Designing a nanobody against a bacterial SprA-related family protein

The target is a bacterial SprA-related family protein, possibly a single domain of it, with the sequence: MKIVLNAIGGNSYTVTSAPLDNKKTENIITDPKIQQEISKLQATDSKVRAHEMAHQAAGGGFAGAPSYTTVKGPDGKEYAVGGEVPIKIVKGKTPDETIKNMRQIKAAALAPADPSPQDLKVAQTADLIASKAEQEKNQQNSNDTQTTHKIDFYA

The starting nanobody, numbered sequentially along its chain, is: QVKLEESGGGSVQTGGSLRLTCAASGRTSSIKAMGWFRQAPGKEREFVSGILWIDGISGYADSVKGRFTISRDNAKNTVDLQMNSLKPEDTAIYYCAASSSYSMSASEDNYDYWGQGTQVTVSS

In silico complex, binder last:
């Protein structure tokens, strides 16, 4: 149902409603209290989006698309007030590949200047997995060394 | 390091109101955002409302928008949740949560401090 301001009388207010909307929006924007609120929302939106884009830039194939929590401002626009980027924790086929993957995943999680609690958890998990893979690699090397040190001793 | 304590829970009839308060103590200067989550019996914990600490920017889950109001008192380090027009589906344990990140998120993983929860029961 479209809202038409009684088009009776030869004037079409549907065409002029855009200018009235513009004047209404312009008056709202020039109110100092409303302008301060918009300014806070704009600053928060930029900070949130930059944070999530830092994850994406560092994450390579491990980072997914950002997801934002938004609120509508007094100007009718949506502003991000929170966000996240899913970061996949993927082991490799070998301990060396796992260590490499976890280093990139950790770097992606810590890429923003002020990592979130979720980001820190991802980084900690990556560290634990990399540490386990290093331990597995050291056990394999130790076993291989013991095997190569077995030599025949015949009196 | 940060301790969160909820209060104000209880039983109320459908259509009634309750006001929950969460008091933060300890190293509260690290708190950048606070929020409320709830867990109904047999369900996963879900986001209810949040507030960014410095600017007071607030947000709400669709299921409570228009009925619940979140507010903060920076001097007392408290966050309140005014719950109006309560329905039986609002019955849950309500948890206060706080984050060291300036981000309002529906994900529990974004919050590093949690209260013990307060029961809200809404009867028919």
């Amino acid at each position: 149902m479209k809202i038409v301001l009684n088009a009776i009388g030869g004037n079409s207010y549907t065409v002029t409603s855009a200018p009235l909307d513009n004047k209404k929006t312009e008056n709202i924007i020039t109110d100092p209290k409303i302008q301060q609120e918009i300014s806070k929302l704009q600053a928060t939106d930029s900070k949130v989006r930059a944070h999530e884009m830092a994850h994406q830039a560092a994450g390579g194939g491990f980072a997914g698309a950002p997801s934002y929590t938004t609120v509508k401002g007094p100007d009718g626009k949506e502003y991000a007030v929170g966000g996240e980027v899913p970061i996949k924790i993927v082991k490799g086929k070998t301990p060396d590949e796992t260590i490499k993957n976890m280093r990139q995943i950790k770097a992606a999680a810590l890429a923003p200047a002020d990592p979130s609690p979720q980001d820190l958890k991802v980084a900690q998990t990556a560290d634990l997995i990399a540490s386990k893979a290093e331990q597995e690699k050291n056990q394999q090397n130790s076993n291989d060394t013991q095997t190569t040190h077995k030599i025949d001793f015949y009196a | 390091q940060v301790k969160l304590e909820e209060s104000g829970g209880g039983s109320v009839q459908t259509g009634g109101s309750l006001r929950l308060t969460c008091a933060a103590s300890g190293r509260t200067s690290s708190i950048k955002a606070m929020g409320w989550f709830r867990q109904a019996p047999g369900k996963e914990r879900e986001f209810v409302s949040g507030i960014l600490w410095i600017d007071g920017i607030s947000g709400y889950a669709d299921s409570v928008k228009g009925r619940f109001t979140i507010s903060r008192d920076n001097a007392k380090n408290t966050v309140d949740l005014q719950m109006n027009s309560l329905k039986p589906e609002d019955t849950a344990i309500y948890y206060c949560a706080a984050s060291s990140s300036y981000s309002m998120s529906a994900s529990e993983d974004n919050y590093d401090y949690w209260g013990q929860g307060t029961q809200v029961t809404v009867s028919s």

All structures and effects on binding described here are computed rather than measured.

Introducing aspartate in place of the nanobody's Ser103 gives a large decline in predicted binding. This CDR3 serine donates a hydrogen bond to the backbone of target Gly83, and the mutant cannot be placed on the target with confidence. Aspartate has no hydroxyl to donate that bond and brings a charge close to the target's backbone, either of which could explain the loss.

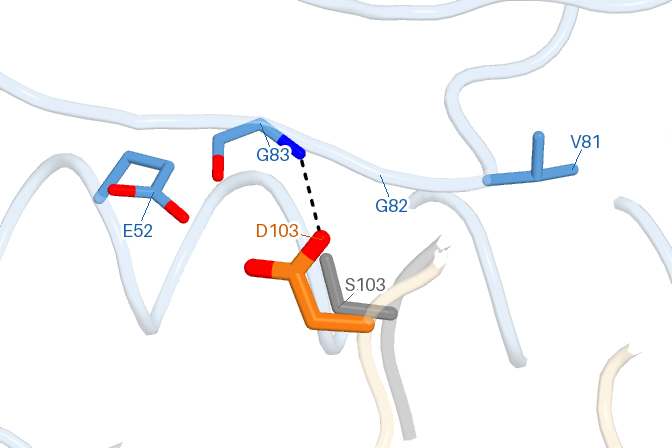
Aspartate in place of Ser103 near target Glu52, Val81, Gly82 and Gly83, with the old side chain gray, the new one orange and the target's residues blue. Throughout, dashed lines are the polar contacts of just the one model drawn; the text goes by what most predictions agree on, which may be fewer bonds.

For predicted binding, leucine in place of Asn110 in CDR3 is strongly detrimental. The asparagine only grazes target Ser116 and Pro117, yet the mutant has no reliable docked position. Such light contact does not explain the result, though the polar amide may matter more than it appears to.

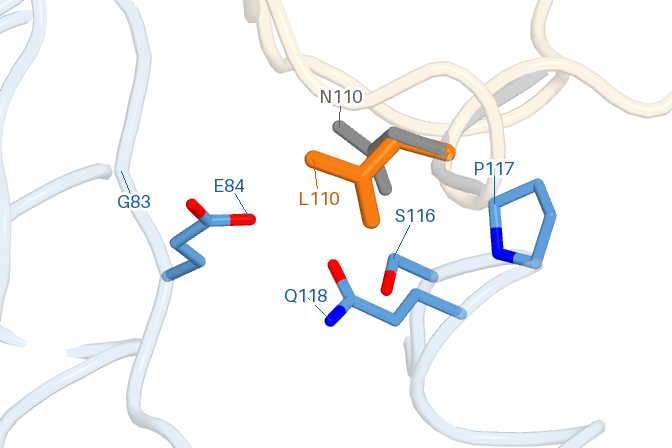
Leucine in place of Asn110, laid onto the parent's pose near target Gly83, Glu84, Ser116, Pro117 and Gln118.

With glutamine in place of Asp55, the target is predicted to be engaged less well than by the parent sequence. The CDR2 aspartate rests against Lys40 in a target helix, while the mutant's placement is uncertain. Removing a negative charge beside that lysine may cost some attraction, although no salt bridge is modelled.

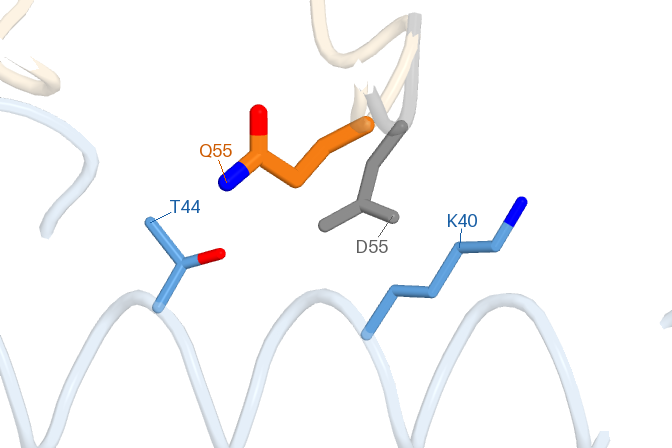
Glutamine in place of Asp55, near target Lys40 and Thr44.

A mutant with phenylalanine in place of Gly59 and alanine in place of Ser99 performs far worse than the parent sequence in the predictions. Gly59 in CDR2 barely reaches target Val71, and Ser99 in CDR3 brushes target Pro117. No dependable complex emerges for the mutant. The ring may be too bulky, or the lost hydroxyl may help shape CDR3, but the two effects cannot be separated.

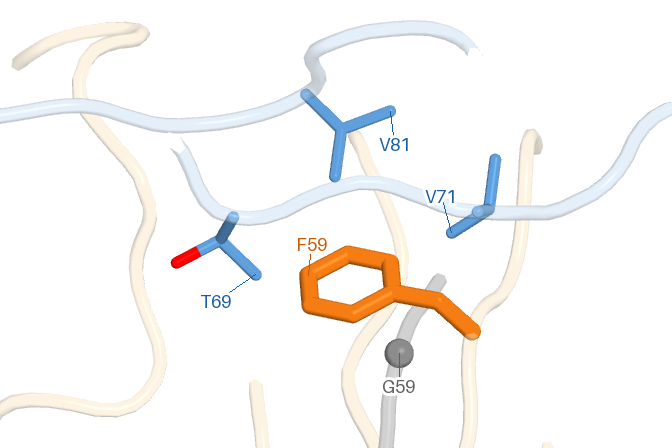
Phenylalanine in place of Gly59, near target Thr69, Val71 and Val81.

Arginine in place of Ser105, together with glutamate in place of Asp109, is expected to weaken binding greatly. In the parent's CDR3, Ser105 lies at the edge of target Thr69 and Glu84, and Asp109 sits against target Gln118. The mutant finds no convincing fit. Both substitutions lengthen a side chain, so crowding is a plausible cause.

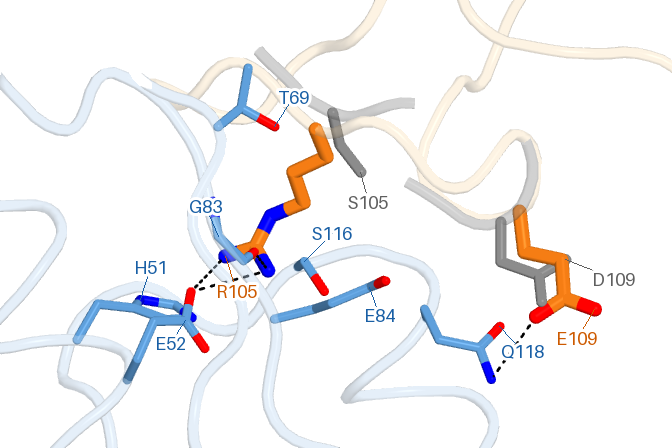
Arginine in place of Ser105 and glutamate in place of Asp109, near target His51, Glu52, Thr69, Gly83, Glu84, Ser116 and Gln118.

Lysine in place of Ala106 pushes predicted binding upward. The CDR3 alanine hardly reaches Thr69 on a target strand, whereas lysine packs against it, probably through the long hydrocarbon stem of its side chain. The nanobody's Tyr102 also gains a hydrogen bond to target Thr44. This mutant becomes the parent sequence.

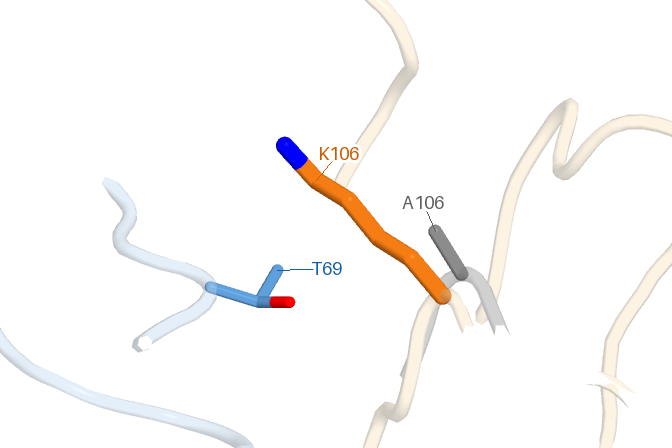
Lysine in place of Ala106, beside target Thr69.

Introducing tyrosine in place of the nanobody's Asn110 brings a steep decline in predicted binding. In the current parent, the asparagine forms hydrogen bonds to target Ser116 and Gln118. Tyrosine merely leans on these residues and on target Glu84, and the nanobody shifts. Its Ile57 leaves target Val81, and its Asp109 loses both packing and a backbone hydrogen bond with target Gln118. The ring seems to displace the loop while replacing none of the amide's bonds.

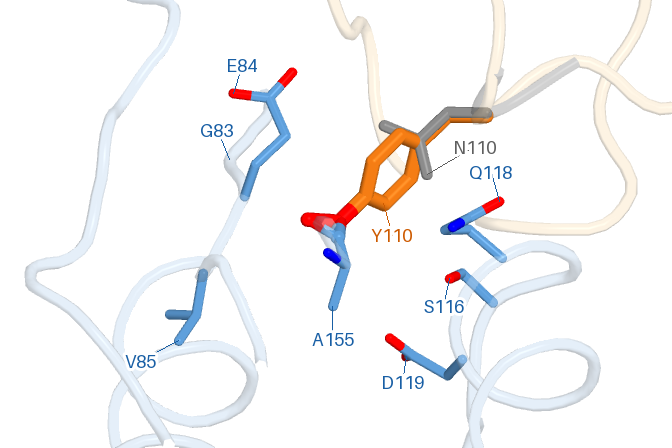
Tyrosine in place of Asn110, with the parent laid onto the new pose, near target Gly83, Glu84, Ser116, Gln118 and Asp119.

For predicted binding, asparagine in place of Met104 combined with valine in place of Asn110 is highly detrimental. Met104 in CDR3 packs on target Val81, and its backbone forms hydrogen bonds with that residue and target Thr69. The mutant's position is unresolved. One substitution makes a hydrophobic contact polar, and the other removes the amide that bonds to target Ser116 and Gln118, so either could be responsible.

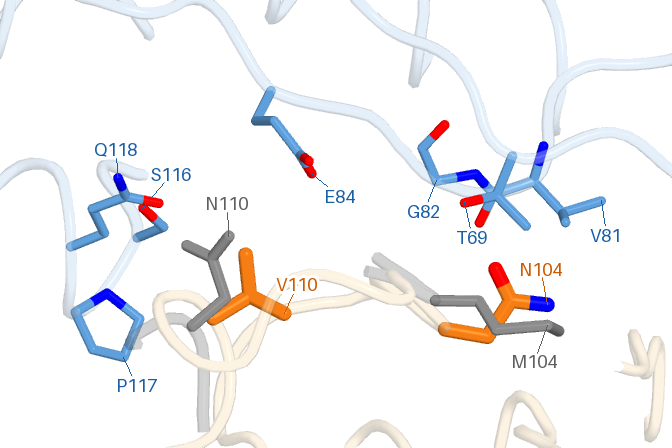
Asparagine in place of Met104 and valine in place of Asn110, laid onto the parent's pose near target Thr69, Val81, Gly82, Glu84, Ser116, Pro117 and Gln118.

With threonine in place of Ser58 and isoleucine in place of Met104, the modelled nanobody engages the target better than the parent sequence does. Thr58 in CDR2 skims target Val71, as the serine did. Ile104 keeps the backbone bonds to target Thr69 and Val81 and the packing on Val81. Elsewhere, the nanobody's Asp55 and Ile57 settle against target Lys40, and its Ser107 against target Glu84. Both new side chains are β-branched and favor an extended backbone, which may steady the interface, but neither can be credited alone. Both are carried forward in the new parent sequence.

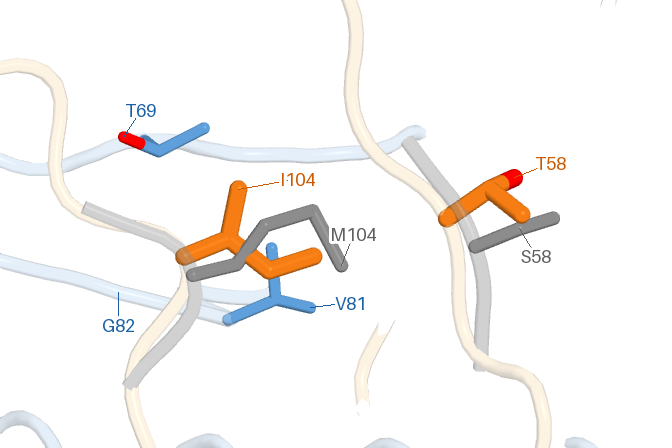
Isoleucine in place of Met104 and threonine in place of Ser58, with target Thr69, Val81 and Gly82.

A mutant with glycine in place of Ser105 and arginine in place of Asn110 is predicted to perform far worse than the parent sequence. Ser105 now donates a hydrogen bond to target Glu84, whereas glycine makes no lasting contact. Arginine abandons the asparagine's bonds to target Ser116 and Gln118, instead bonding to the backbone of target Gly83 and lying against Glu84. The nanobody also loses the packing of Ser107 on target Glu84 and a salt bridge from Asp109 to target Lys121. The arginine's new contacts apparently cannot make up for these losses.

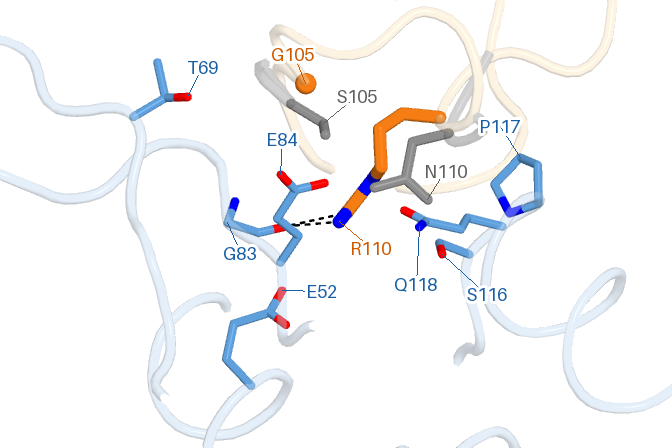
Arginine in place of Asn110 and glycine in place of Ser105, near target Glu52, Thr69, Gly83, Glu84, Ser116, Pro117 and Gln118.

Glycine in place of Ser103, together with aspartate in place of Asn110, is expected to weaken binding. Glycine gives up the hydrogen bond to target Gly83. Aspartate keeps the bond to target Ser116, but loses those to Gln118 and puts a negative charge near target Glu84. The nanobody's Asp55, Ile104 and Ser105 lose, respectively, packing on target Lys40 and bonds to target Thr69 and Glu84. Lost hydrogen bond donors and charge repulsion may both contribute.

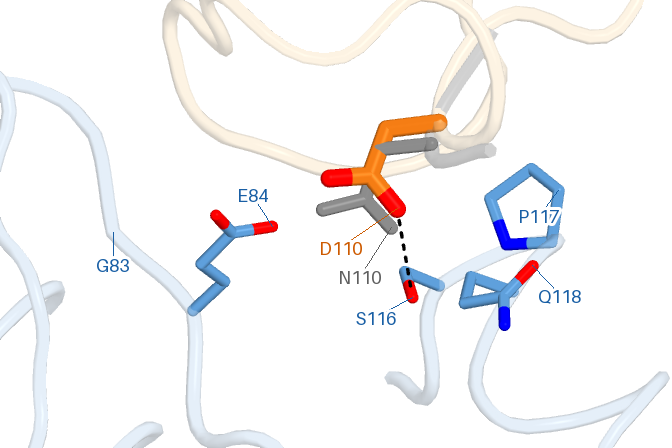
Aspartate in place of Asn110, near target Gly83, Glu84, Ser116, Pro117 and Gln118.

Tyrosine in place of Ser101 raises predicted binding. The CDR3 serine packs on target Ser116 and Pro117. Tyrosine retains these contacts and extends to His51 in a target helix, adding packing and a hydrogen bond. The nanobody's Lys106 gains a bond to the backbone of target Tyr68, and its Ser107 one to target Gln118, although Asp109 loses its salt bridge and Asn110 its packing on Gln118. The ring appears to fill space that serine leaves open, and this mutant becomes the parent sequence.

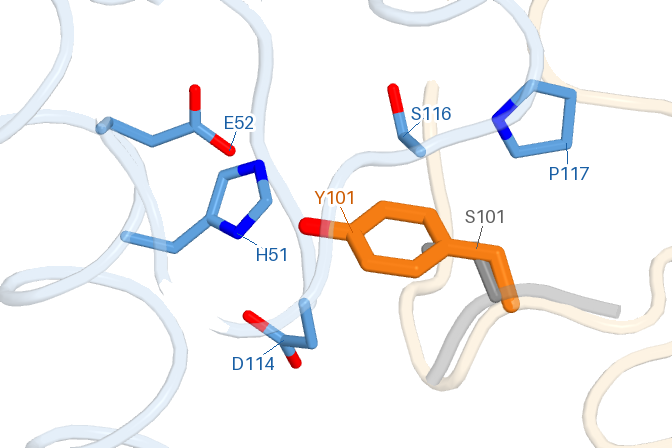
Tyrosine in place of Ser101, near target His51, Glu52, Asp114, Ser116 and Pro117.

Introducing threonine in place of Ser100 produces essentially no shift in predicted binding. Either residue at this CDR3 position makes only glancing contact with target Pro117. The nanobody moves, and its Asp55 comes away from target Lys40, but the added methyl group offers no evident advantage. The parent sequence is retained.

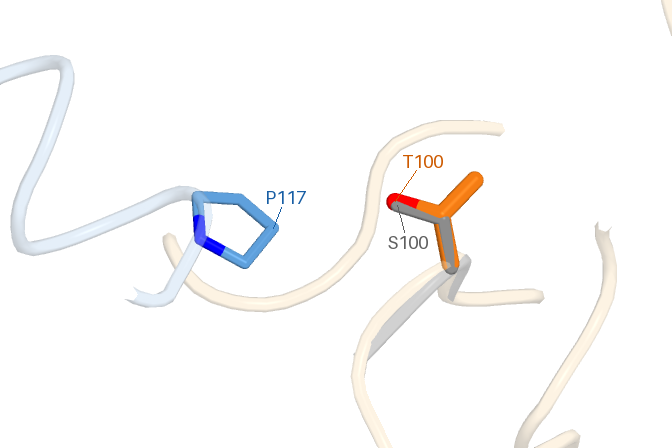
Threonine in place of Ser100, beside target Pro117.

For predicted binding, glutamine in place of Ile57 combined with glutamate in place of Asp109 is detrimental. Ile57 in CDR2 packs on target Lys40, Leu41 and Val81. Glutamine still touches the last two, and bonds to target Thr44 and the Lys40 backbone. However, the nanobody's Tyr102 loses its hold on Thr44, and its Asp55 leaves Lys40. Glu109 stays against target Gln118 but lacks the aspartate's backbone bonds to Gln118 and Lys121. The new hydrogen bonds may come at the expense of existing ones, though neither substitution is tested alone.

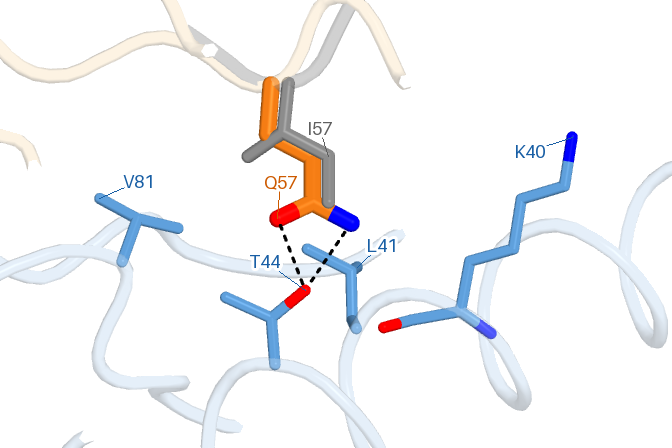
Glutamine in place of Ile57, near target Lys40, Leu41, Thr44 and Val81.

With lysine in place of the nanobody's Asn110, the target is predicted to be engaged far less well than by the parent sequence. Lysine forms a salt bridge with target Asp119 and packs on Glu84 and Gln118, but forfeits the bonds to Ser116 and the Gln118 backbone. The nanobody shifts, breaking hydrogen bonds from its Lys106 to target Tyr68 and from its Ser107 and Asp109 to target Gln118. As with the other replacements here, the likely problem is the loss of a compact, neutral amide that both donates and accepts hydrogen bonds.

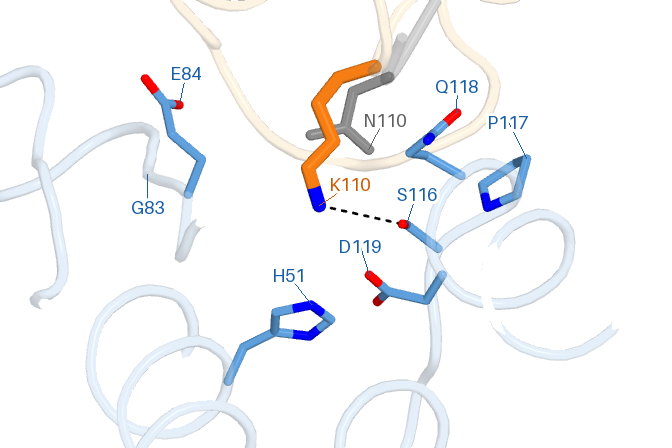
Lysine in place of Asn110, near target His51, Gly83, Glu84, Ser116, Pro117, Gln118 and Asp119.

A mutant with alanine in place of the nanobody's Lys106 performs far worse than the parent sequence in the predictions. Lysine packs on target Thr69, bonds to the Tyr68 backbone and uses its own backbone to bond with Glu84. Alanine sustains none of these contacts. The nanobody's Ser107 also loses target Glu84 and Gln118, and its Asp109 loses the bond to target Lys121, despite new contacts from Ile57 to target Thr44 and Tyr101 to target Glu52. This reversal suggests that the lysine anchors the surrounding loop.

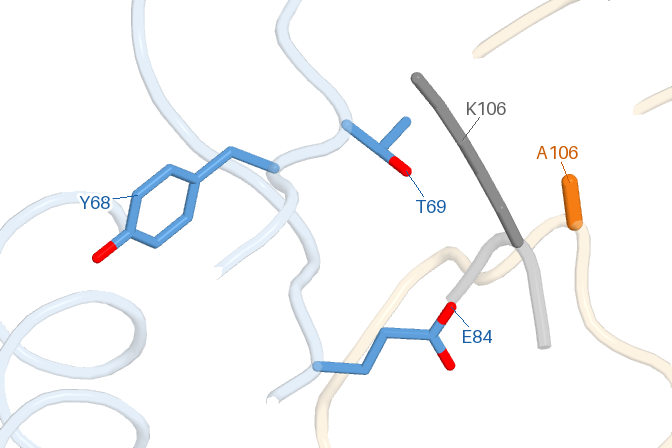
Alanine in place of Lys106, near target Tyr68, Thr69 and Glu84.

Glutamate in place of Asp112 is expected to leave binding about the same. Both acids at this CDR3 position rest on target Pro117, so the extra length seems to be tolerated without adding anything. The parent sequence is retained.

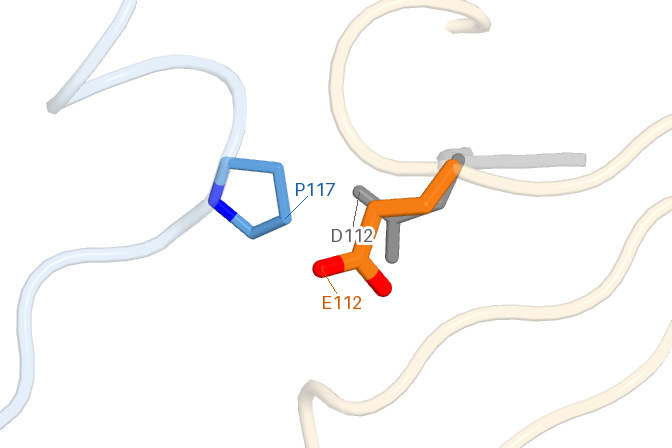
Glutamate in place of Asp112, beside target Pro117.

The best design carries Thr58, Tyr101, Ile104 and Lys106. It is predicted to bind far better than the starting nanobody, with moderate confidence in the modelled interface, and its sequence is: QVKLEESGGGSVQTGGSLRLTCAASGRTSSIKAMGWFRQAPGKEREFVSGILWIDGITGYADSVKGRFTISRDNAKNTVDLQMNSLKPEDTAIYYCAASSYYSISKSEDNYDYWGQGTQVTVSS

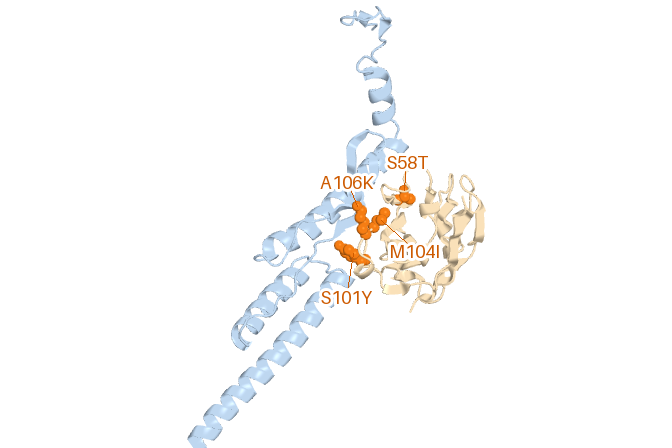
The final complex, with the target pale blue, the nanobody pale orange and the side chains that differ from the start as orange spheres.

The predictions favor a binder whose CDR3 lies along the target's strands and reaches the neighboring helices. Along the strands, they favor serines at nanobody positions 103 and 105 to bond with target Gly83 and Glu84, a hydrophobic residue at 104 against target Val81, and a long lysine at 106 reaching target Tyr68 and Thr69. Isoleucine at 104 is supported only in combination with threonine at 58. Toward the helices, tyrosines at 101 and 102 supply packing and hydrogen bonds to target His51 and Thr44, while Asp55 and Ile57 of CDR2 cover target Lys40 and Leu41. Around target Ser116 and Gln118, the predictions favor keeping the nanobody's Asp109 and, above all, Asn110.

The changes to avoid are hydrophobic, aromatic or charged replacements at nanobody position 110, an acid at 103, loss of the charge at 55 and shortening of 106 to alanine. Conservative substitutions at 100 and 112 make little predicted difference. On this target, new contacts appear to help when they leave most of the CDR3 hydrogen bond network in place.